The starting design is a 122-residue nanobody with no settled way of sitting on its target, UDP-glucose 6-dehydrogenase from Bacteroidota (the sequence may be just one domain). All structures and binding effects here are computed, and none is measured.

Target: MKITIIGTGYVGLVSGTCFAEVGNAVTCVDVNAEKIEKLKKGIIPIYEPGLEAIFLSNVANKNLNFTTELLESVAWR

Starting design: QVQLQESGGGLVQAGGSLRLSCAASGTTGIIVEMGWYRQAPGKERELVASIYISDDTDYADSVKGRFTISRDNAKNTVYLQMNSLKPEDTAVYYCAVLIYRPNSPEPYQRYWGQGTQVTVSS

Folding the sequences together gives this model.
Amino acid sequence: MKITIIGTGYVGLVSGTCFAEVGNAVTCVDVNAEKIEKLKKGIIPIYEPGLEAIFLSNVANKNLNFTTELLESVAWR
Amino acid sequence: QVQLQESGGGLVQAGGSLRLSCAASGTTGIIVEMGWYRQAPGKERELVASIYISDDTDYADSVKGRFTISRDNAKNTVYLQMNSLKPEDTAVYYCAVLIYRPNSPEPYQRYWGQGTQVTVSS
């Protein structure tokens, strides 16, 4: 399933990571380009024990993605 | 523990090409970044190119359009294709990897290779 999450705050990142871990294709959207760039580089801006390894694994396998573009995230299939 | 083996350096004429390789072994965590830095005599070590776990890349302005970073995840190997080489590219090139380990007091640690000399003659 493809899921778009609006925002990369605590709730958005935890939910997005968990949805990706259970097998969804997740795209997290945020207007903050600097934050999106850090997330693409594997830098998660919240402290949640155990989350970072799951986050990194799902970024590596392309199940968890980040963009500033809402239309791109729900894109043209 | 973590071992980085660079290869592909050498002497080349200006305008020529070289391809650097760096194989990482002994890795016990998640590689989040692989990259190349260089240091010329009397200068500080500078970033040349990085490739991240997302396959996003960064390049120094001085090498954009001439150098291409890539990786082979099955081999834990990063490559730097260097085209249109200039004498100003002469330096020792260092492979670097950034590794995440969840049960470490410093969970992000960077490791460096020994370096490989690249010399570009006029």

Numbering runs sequentially along each chain rather than by an antibody scheme. Every swap is in the binder's CDR loops, and each design is built on and compared with the running best, initially the starting design.

## Design 1

Problem: Is D56->L + D58->N + Y100->L expected to be affinity-enhancing or affinity-reducing?

Solution: Expected to be reducing. CDR2 gives up two negative charges and CDR3 an aromatic ring. Neither version docks reliably, so contacts cannot explain the drop.

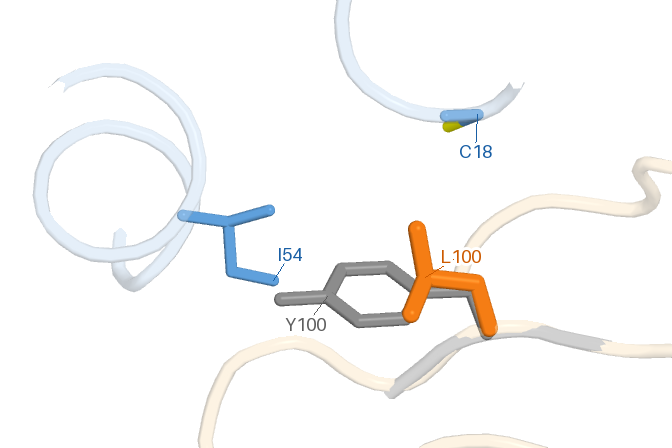
Y100->L near target C18 and I54, with the old binder laid onto the new pose; old side chains are gray, new ones orange and target residues blue. Here and below, any dashes link polar atoms that lie close in one sampled model; the discussion ignores those that don't recur across predictions.

## Design 2

Problem: What's the predicted binding outcome of S54->F + D55->W + D56->L?

Solution: A reduction. A polar stretch of CDR2 turns bulky and hydrophobic, yet the nanobody still finds no definite seat. The starting design stays.

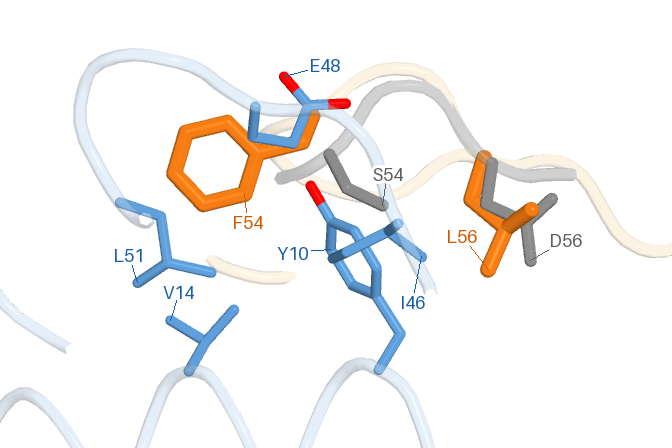
S54->F + D56->L near target Y10, V14, I46, E48 and L51, with the old binder laid onto the new pose.

## Design 3

Problem: What's the verdict on I53->V + P107->R?

Solution: Neutral, with predicted binding about unchanged. CDR2 loses a carbon and CDR3 trades a rigid proline for a positive charge, but placement remains uncertain. Neither swap is kept.

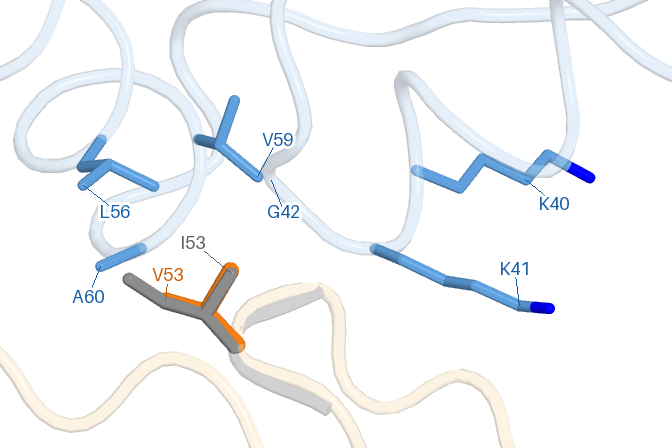
I53->V with target K40, K41, G42, L56, V59 and A60.

## Design 4

Problem: Verdict on D55->G + Y100->Q?

Solution: Detrimental to predicted binding. An acid leaves CDR2 and a ring leaves CDR3. With no trustworthy pose, the cause is unclear, and both swaps are dropped.

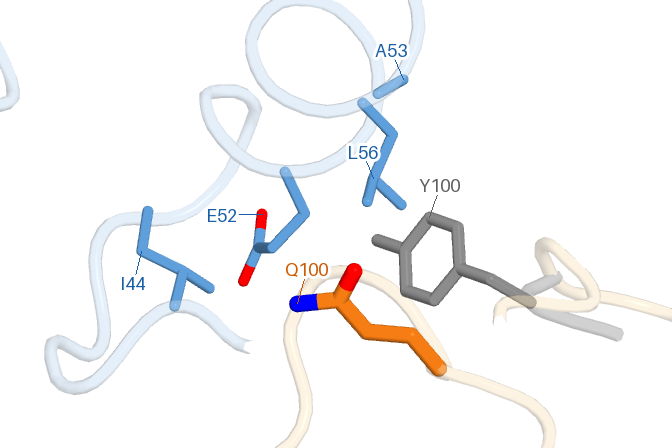
Y100->Q with target I44, E52, A53 and L56.

## Design 5

Problem: Is I53->V + P102->E expected to strengthen or weaken binding?

Solution: Expected to strengthen it. A definite pose emerges, with CDR2's V53 against the target's V59 and A60 and CDR3's E102 against its A53, all helical residues. Valine plausibly suits that small hydrophobic patch, but I53->V gave no gain alongside P107->R, so the credit stays with the pair. This becomes the running best.

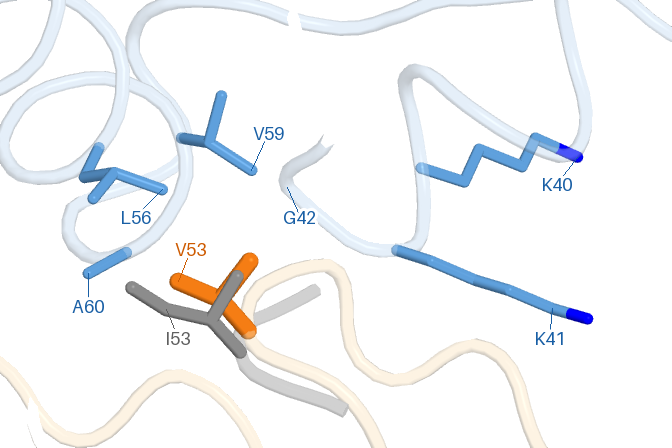
I53->V beside target K40, K41, G42, L56, V59 and A60.

## Design 6

Problem: What's the modelled binding outcome of Y108->N?

Solution: An improvement. The CDR3 tyrosine rests on the target's E52 and hydrogen-bonds to it, whereas the smaller asparagine only grazes it. The contacts do not account for the gain, but they show that losing a hydrogen bond need not hurt a design. N108 is carried forward.

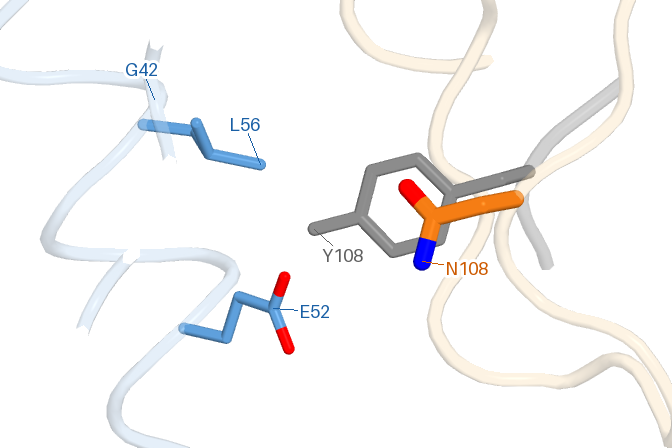
Y108->N with target G42, E52 and L56.

## Design 7

Problem: What's the verdict on D56->S?

Solution: Favourable: predicted binding improves. Both side chains lie against the target's K40, so the contacts offer no clear reason. The aspartate forms no salt bridge with that lysine, which suggests its charge is dispensable. S56 joins the running best.

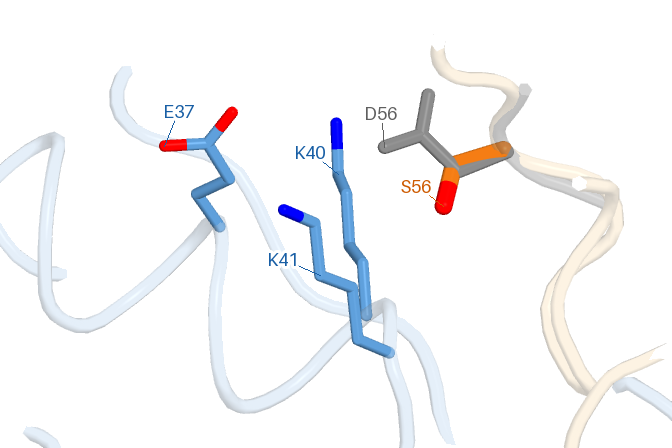
D56->S with target E37, K40 and K41.

## Design 8

Problem: Verdict on V53->I + S56->D + D58->N?

Solution: Strongly detrimental in the prediction. The larger I53 reaches the target's L56 as well as V59 and A60, and D56 still meets its K40. Uncharged N58, however, loses the salt bridge D58 makes with the target's K41. That probably costs something, but the design also reverses two adopted swaps, so the blame cannot be divided. All three are discarded.

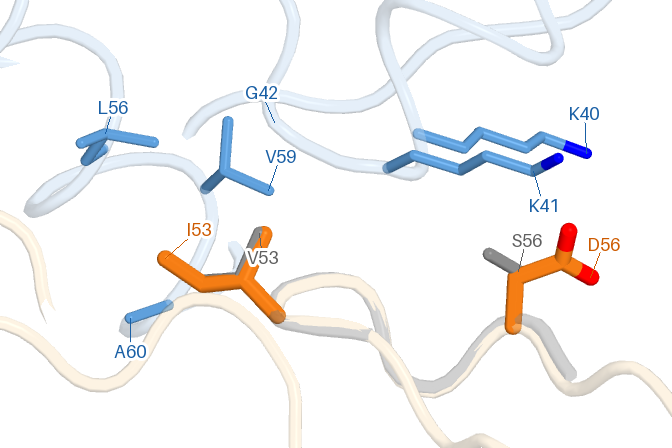
V53->I + S56->D with target K40, K41, G42, L56, V59 and A60.

## Design 9

Problem: Is T28->S expected to raise or lower affinity?

Solution: Expected to do neither. This CDR1 position has no lasting contact with the target either way, which likely explains why a methyl group matters so little. T28 stays.

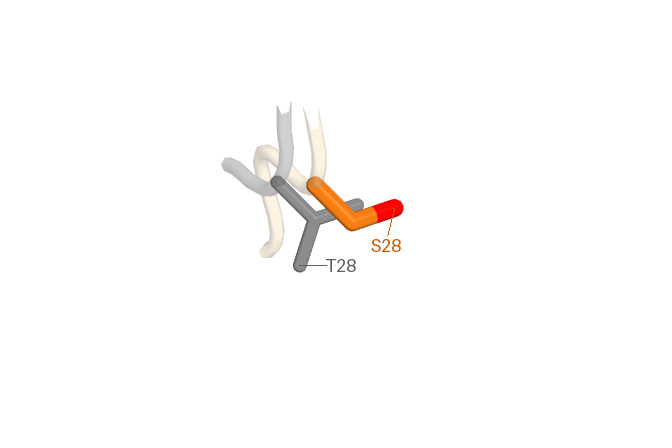
T28->S, with no target residue close enough to draw.

## Design 10

Problem: What's the predicted binding outcome of D55->L + S56->G + Y100->W?

Solution: A large reduction. In the running best, D55 forms a salt bridge with the target's K62, S56 leans on its K40, and Y100 lies across its E52, A53 and L56. After the swaps, the pose itself becomes unreliable. Lost charge, a looser CDR2 and a bulkier ring could each contribute, and none is kept.

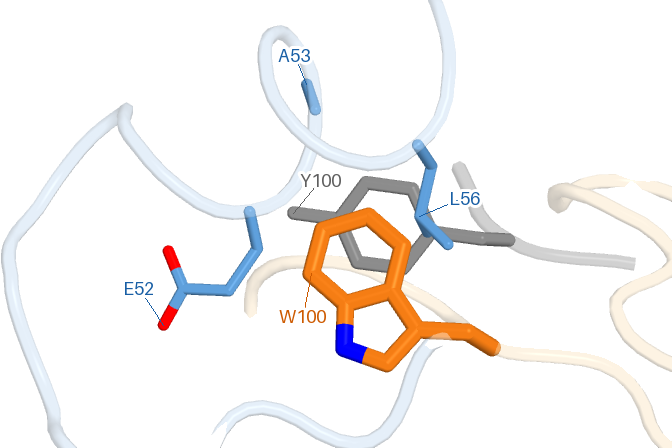
Y100->W with target E52, A53 and L56.

## Design 11

Problem: What's the verdict on S104->A?

Solution: Neutral. Predicted binding is essentially unchanged. Neither residue engages the target steadily from this spot in CDR3, so the hydroxyl seems to have no interface role. S104 remains.

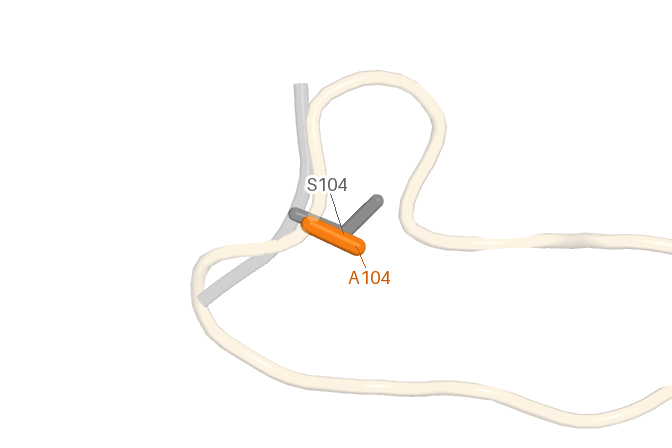
S104->A, with no target residue near enough to show.

## Design 12

Problem: Verdict on I30->V + S56->K?

Solution: Predicted to be highly detrimental. Beforehand, CDR1's I30 sits against the target's L56 and S57, and the binder's S56 against target K40; afterwards there is no dependable pose. Valine may fall short of the helix, or the new lysine may be repelled by the target's K40 and K41. The swaps are not separated, and both are dropped.

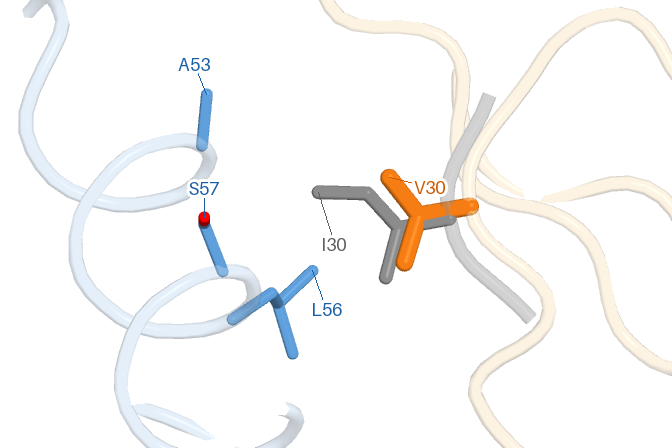
I30->V near target A53, L56 and S57, with the variant laid onto the earlier design's pose.

## Design 13

Problem: Is D55->A expected to enhance or reduce affinity?

Solution: Expected to reduce it. Alanine cannot form the salt bridge with K62, in a target loop, and makes no steady contact instead. The binder's neighbouring S54 also loses its backbone hydrogen bond to K62. This lone swap suggests that the acid both pairs with the lysine and helps position CDR2, so D55 stays.

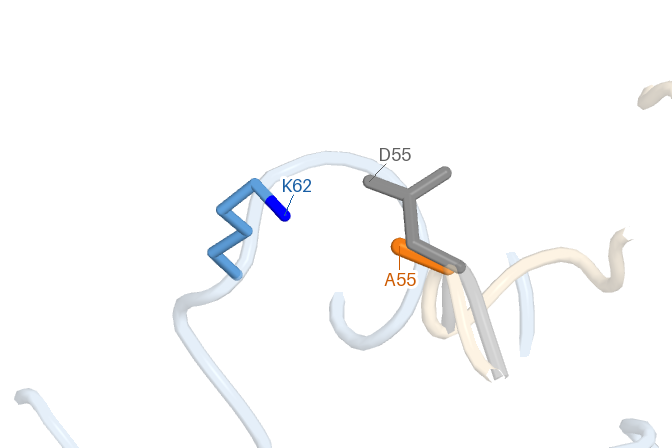
D55->A with target K62.

## Design 14

Problem: What's the computed binding outcome of N103->H + P107->R + N108->R?

Solution: An improvement. Where N108 only brushes the target's E52, R108 forms a salt bridge with it and hydrogen-bonds to the backbone of target G42. Arginine's length and positive, hydrogen-donating tip suit both partners. CDR3 positions 103 and 107 make no steady contact before or after, making R108 the likeliest contributor, though it is not tested alone. All three enter the running best.

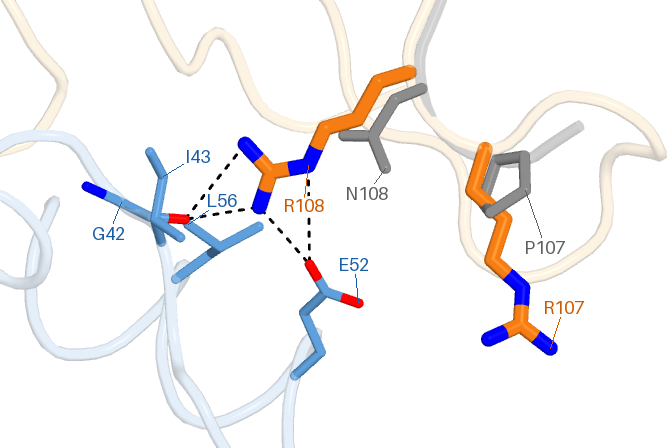
N108->R + P107->R with target G42, I43, E52 and L56.

## Design 15

Problem: What's the verdict on S56->W?

Solution: Neutral, with no real change in predicted binding. Serine touches the target's K40, while tryptophan spreads over its E37, K40 and K41. There appears to be room for a large ring here, but the extra contact brings no net gain. S56 is retained.

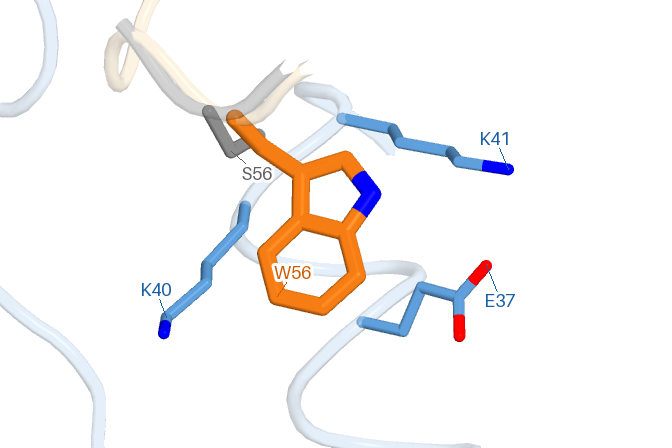
S56->W with target E37, K40 and K41.

## Design 16

Problem: Verdict on S54->Y?

Solution: Very detrimental to modelled binding. S54 nestles against the target's K40, hydrogen-bonds to that residue's backbone, and uses its own backbone to bond with target K62. Tyrosine bonds to K40 backbone to backbone, reaches the target's V59, K62 and N65, and hydrogen-bonds to N65. Yet the hydrogen bond to K62 goes, and the binder's S56 leaves K40. The ring probably pushes CDR2 out of place despite its wider contact. S54 stays.

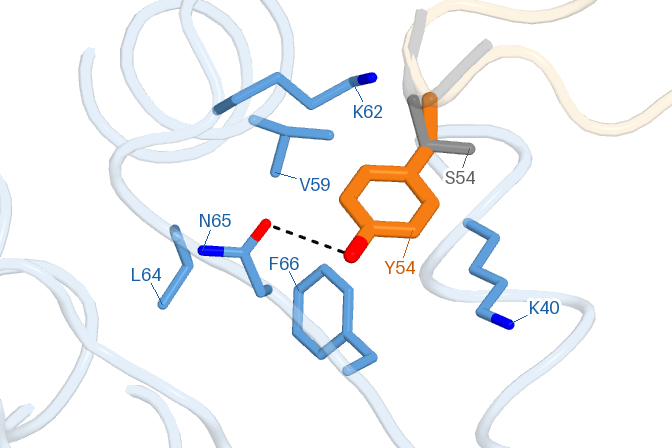
S54->Y with target K40, V59, K62, L64, N65 and F66.

## Design 17

Problem: Is S54->D expected to be affinity-enhancing or affinity-reducing?

Solution: Expected to be sharply reducing. Aspartate still touches the target's K40 and keeps the backbone bond to K62, but loses the hydrogen bond to K40's backbone. Binder I30 also parts from target S57, and binder S56 from K40. A carboxylate cannot donate a hydrogen bond as a hydroxyl does, so serine's chemistry seems to matter along with its size. The swap is discarded.

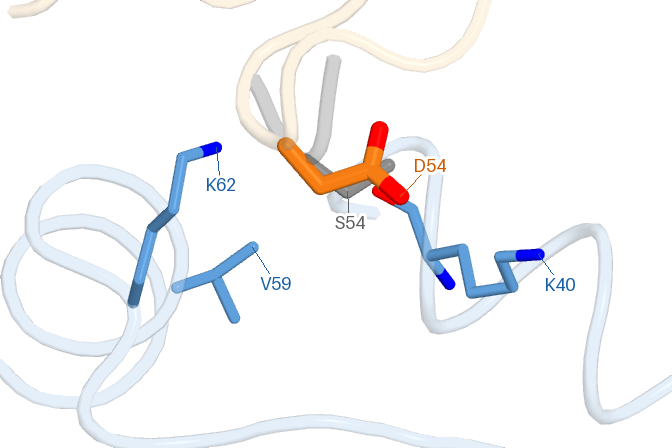
S54->D with target K40, V59 and K62.

## Design 18

Problem: What's the predicted binding outcome of Y100->R + R108->N?

Solution: A steep reduction. R100 takes over the salt bridge to the target's E52 and the hydrogen bond to its G42 backbone, while N108 has no steady contact. R100 still touches target E52 and L56, but not A53 as the tyrosine does. Elsewhere, the binder's I30, S54 and S56 lose their respective links to target S57, K62 and K40. Making the same polar bonds from another position may shift the whole nanobody. Neither swap is kept.

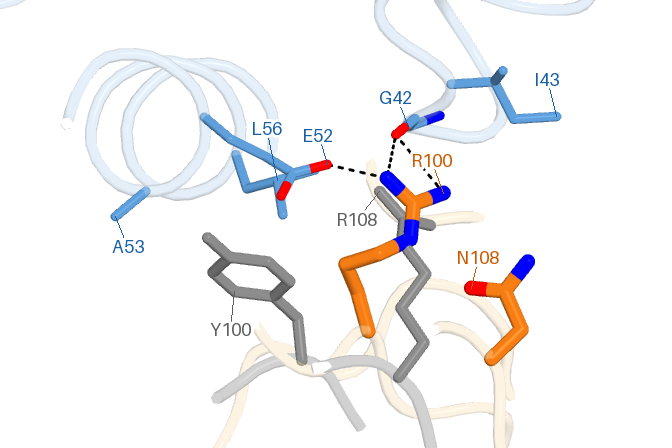
Y100->R + R108->N with target G42, I43, E52, A53 and L56.

## Design 19

Problem: What's the verdict on S54->Q + D58->Q + E102->S?

Solution: Unfavourable, with much weaker predicted binding. Q54 touches the target's K40 and V59 and hydrogen-bonds to the backbones of K40, V59 and L64, but the bond to K62 is gone and binder S56 leaves K40. Q58 merely skims target K41, losing the salt bridge. Position 102 changes little: glutamate grazes target G50 and A53, serine only A53. The CDR2 swaps are the likelier culprits, though neither is isolated, and the running best stands.

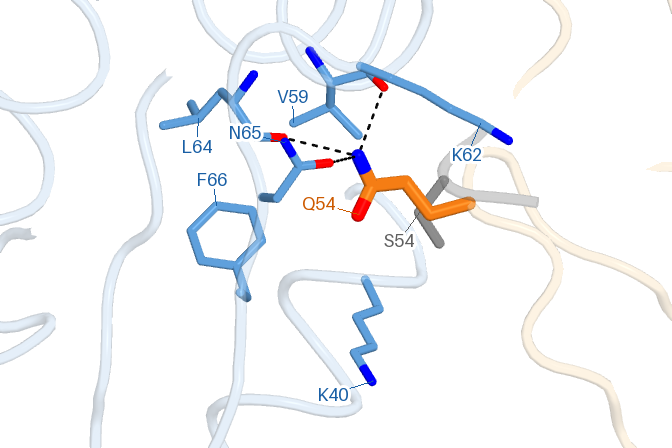
S54->Q with target K40, V59, K62, L64, N65 and F66.

## What the predictions favor

The overall best is design 14, which differs from the start by I53->V + D56->S + P102->E + N103->H + P107->R + Y108->R. It has a confidently modelled interface and far better predicted binding than the start.

Final design: QVQLQESGGGLVQAGGSLRLSCAASGTTGIIVEMGWYRQAPGKERELVASIYVSDSTDYADSVKGRFTISRDNAKNTVYLQMNSLKPEDTAVYYCAVLIYREHSPERRQRYWGQGTQVTVSS

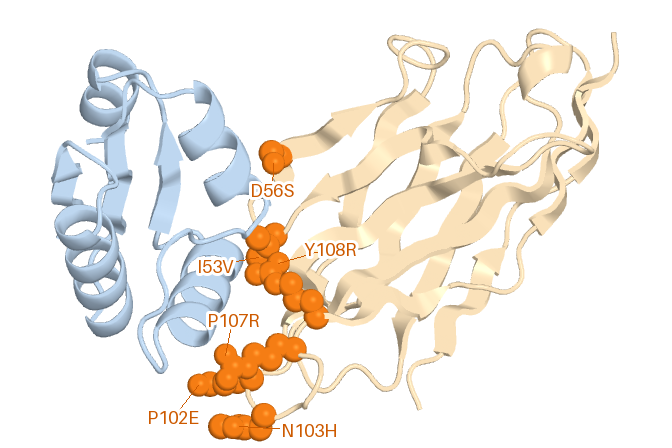
The whole final complex, with the target pale blue, the binder pale orange and side chains that differ from the start as orange spheres.

The predictions favor hydrophobic cover for the target's helical stretch from E52 to A60. The binder supplies I30 against target L56 and S57, V32 against L56, V53 against V59 and A60, and aromatic Y100 across E52, A53 and L56. Every design replacing Y100 fares worse, although each carries other swaps too.

Around that patch, they favor complementary charges: an acid at binder position 55 for target K62, another at 58 for target K41, which binder Y52 also touches, and arginine at 108 for target E52 and the G42 backbone. Of these, only D55 is backed by a single swap. Binder position 54 appears to need serine's small hydroxyl beside the target's K40 backbone, while position 56 does better with serine than aspartate and tolerates tryptophan.

The changes to avoid are bulk or charge at binder position 54, removal of the acids at 55 and 58, and moving the arginine from 108 to 100. Small swaps away from the target, as at 28 and 104, do little, and added contact alone is no guarantee of better predicted binding.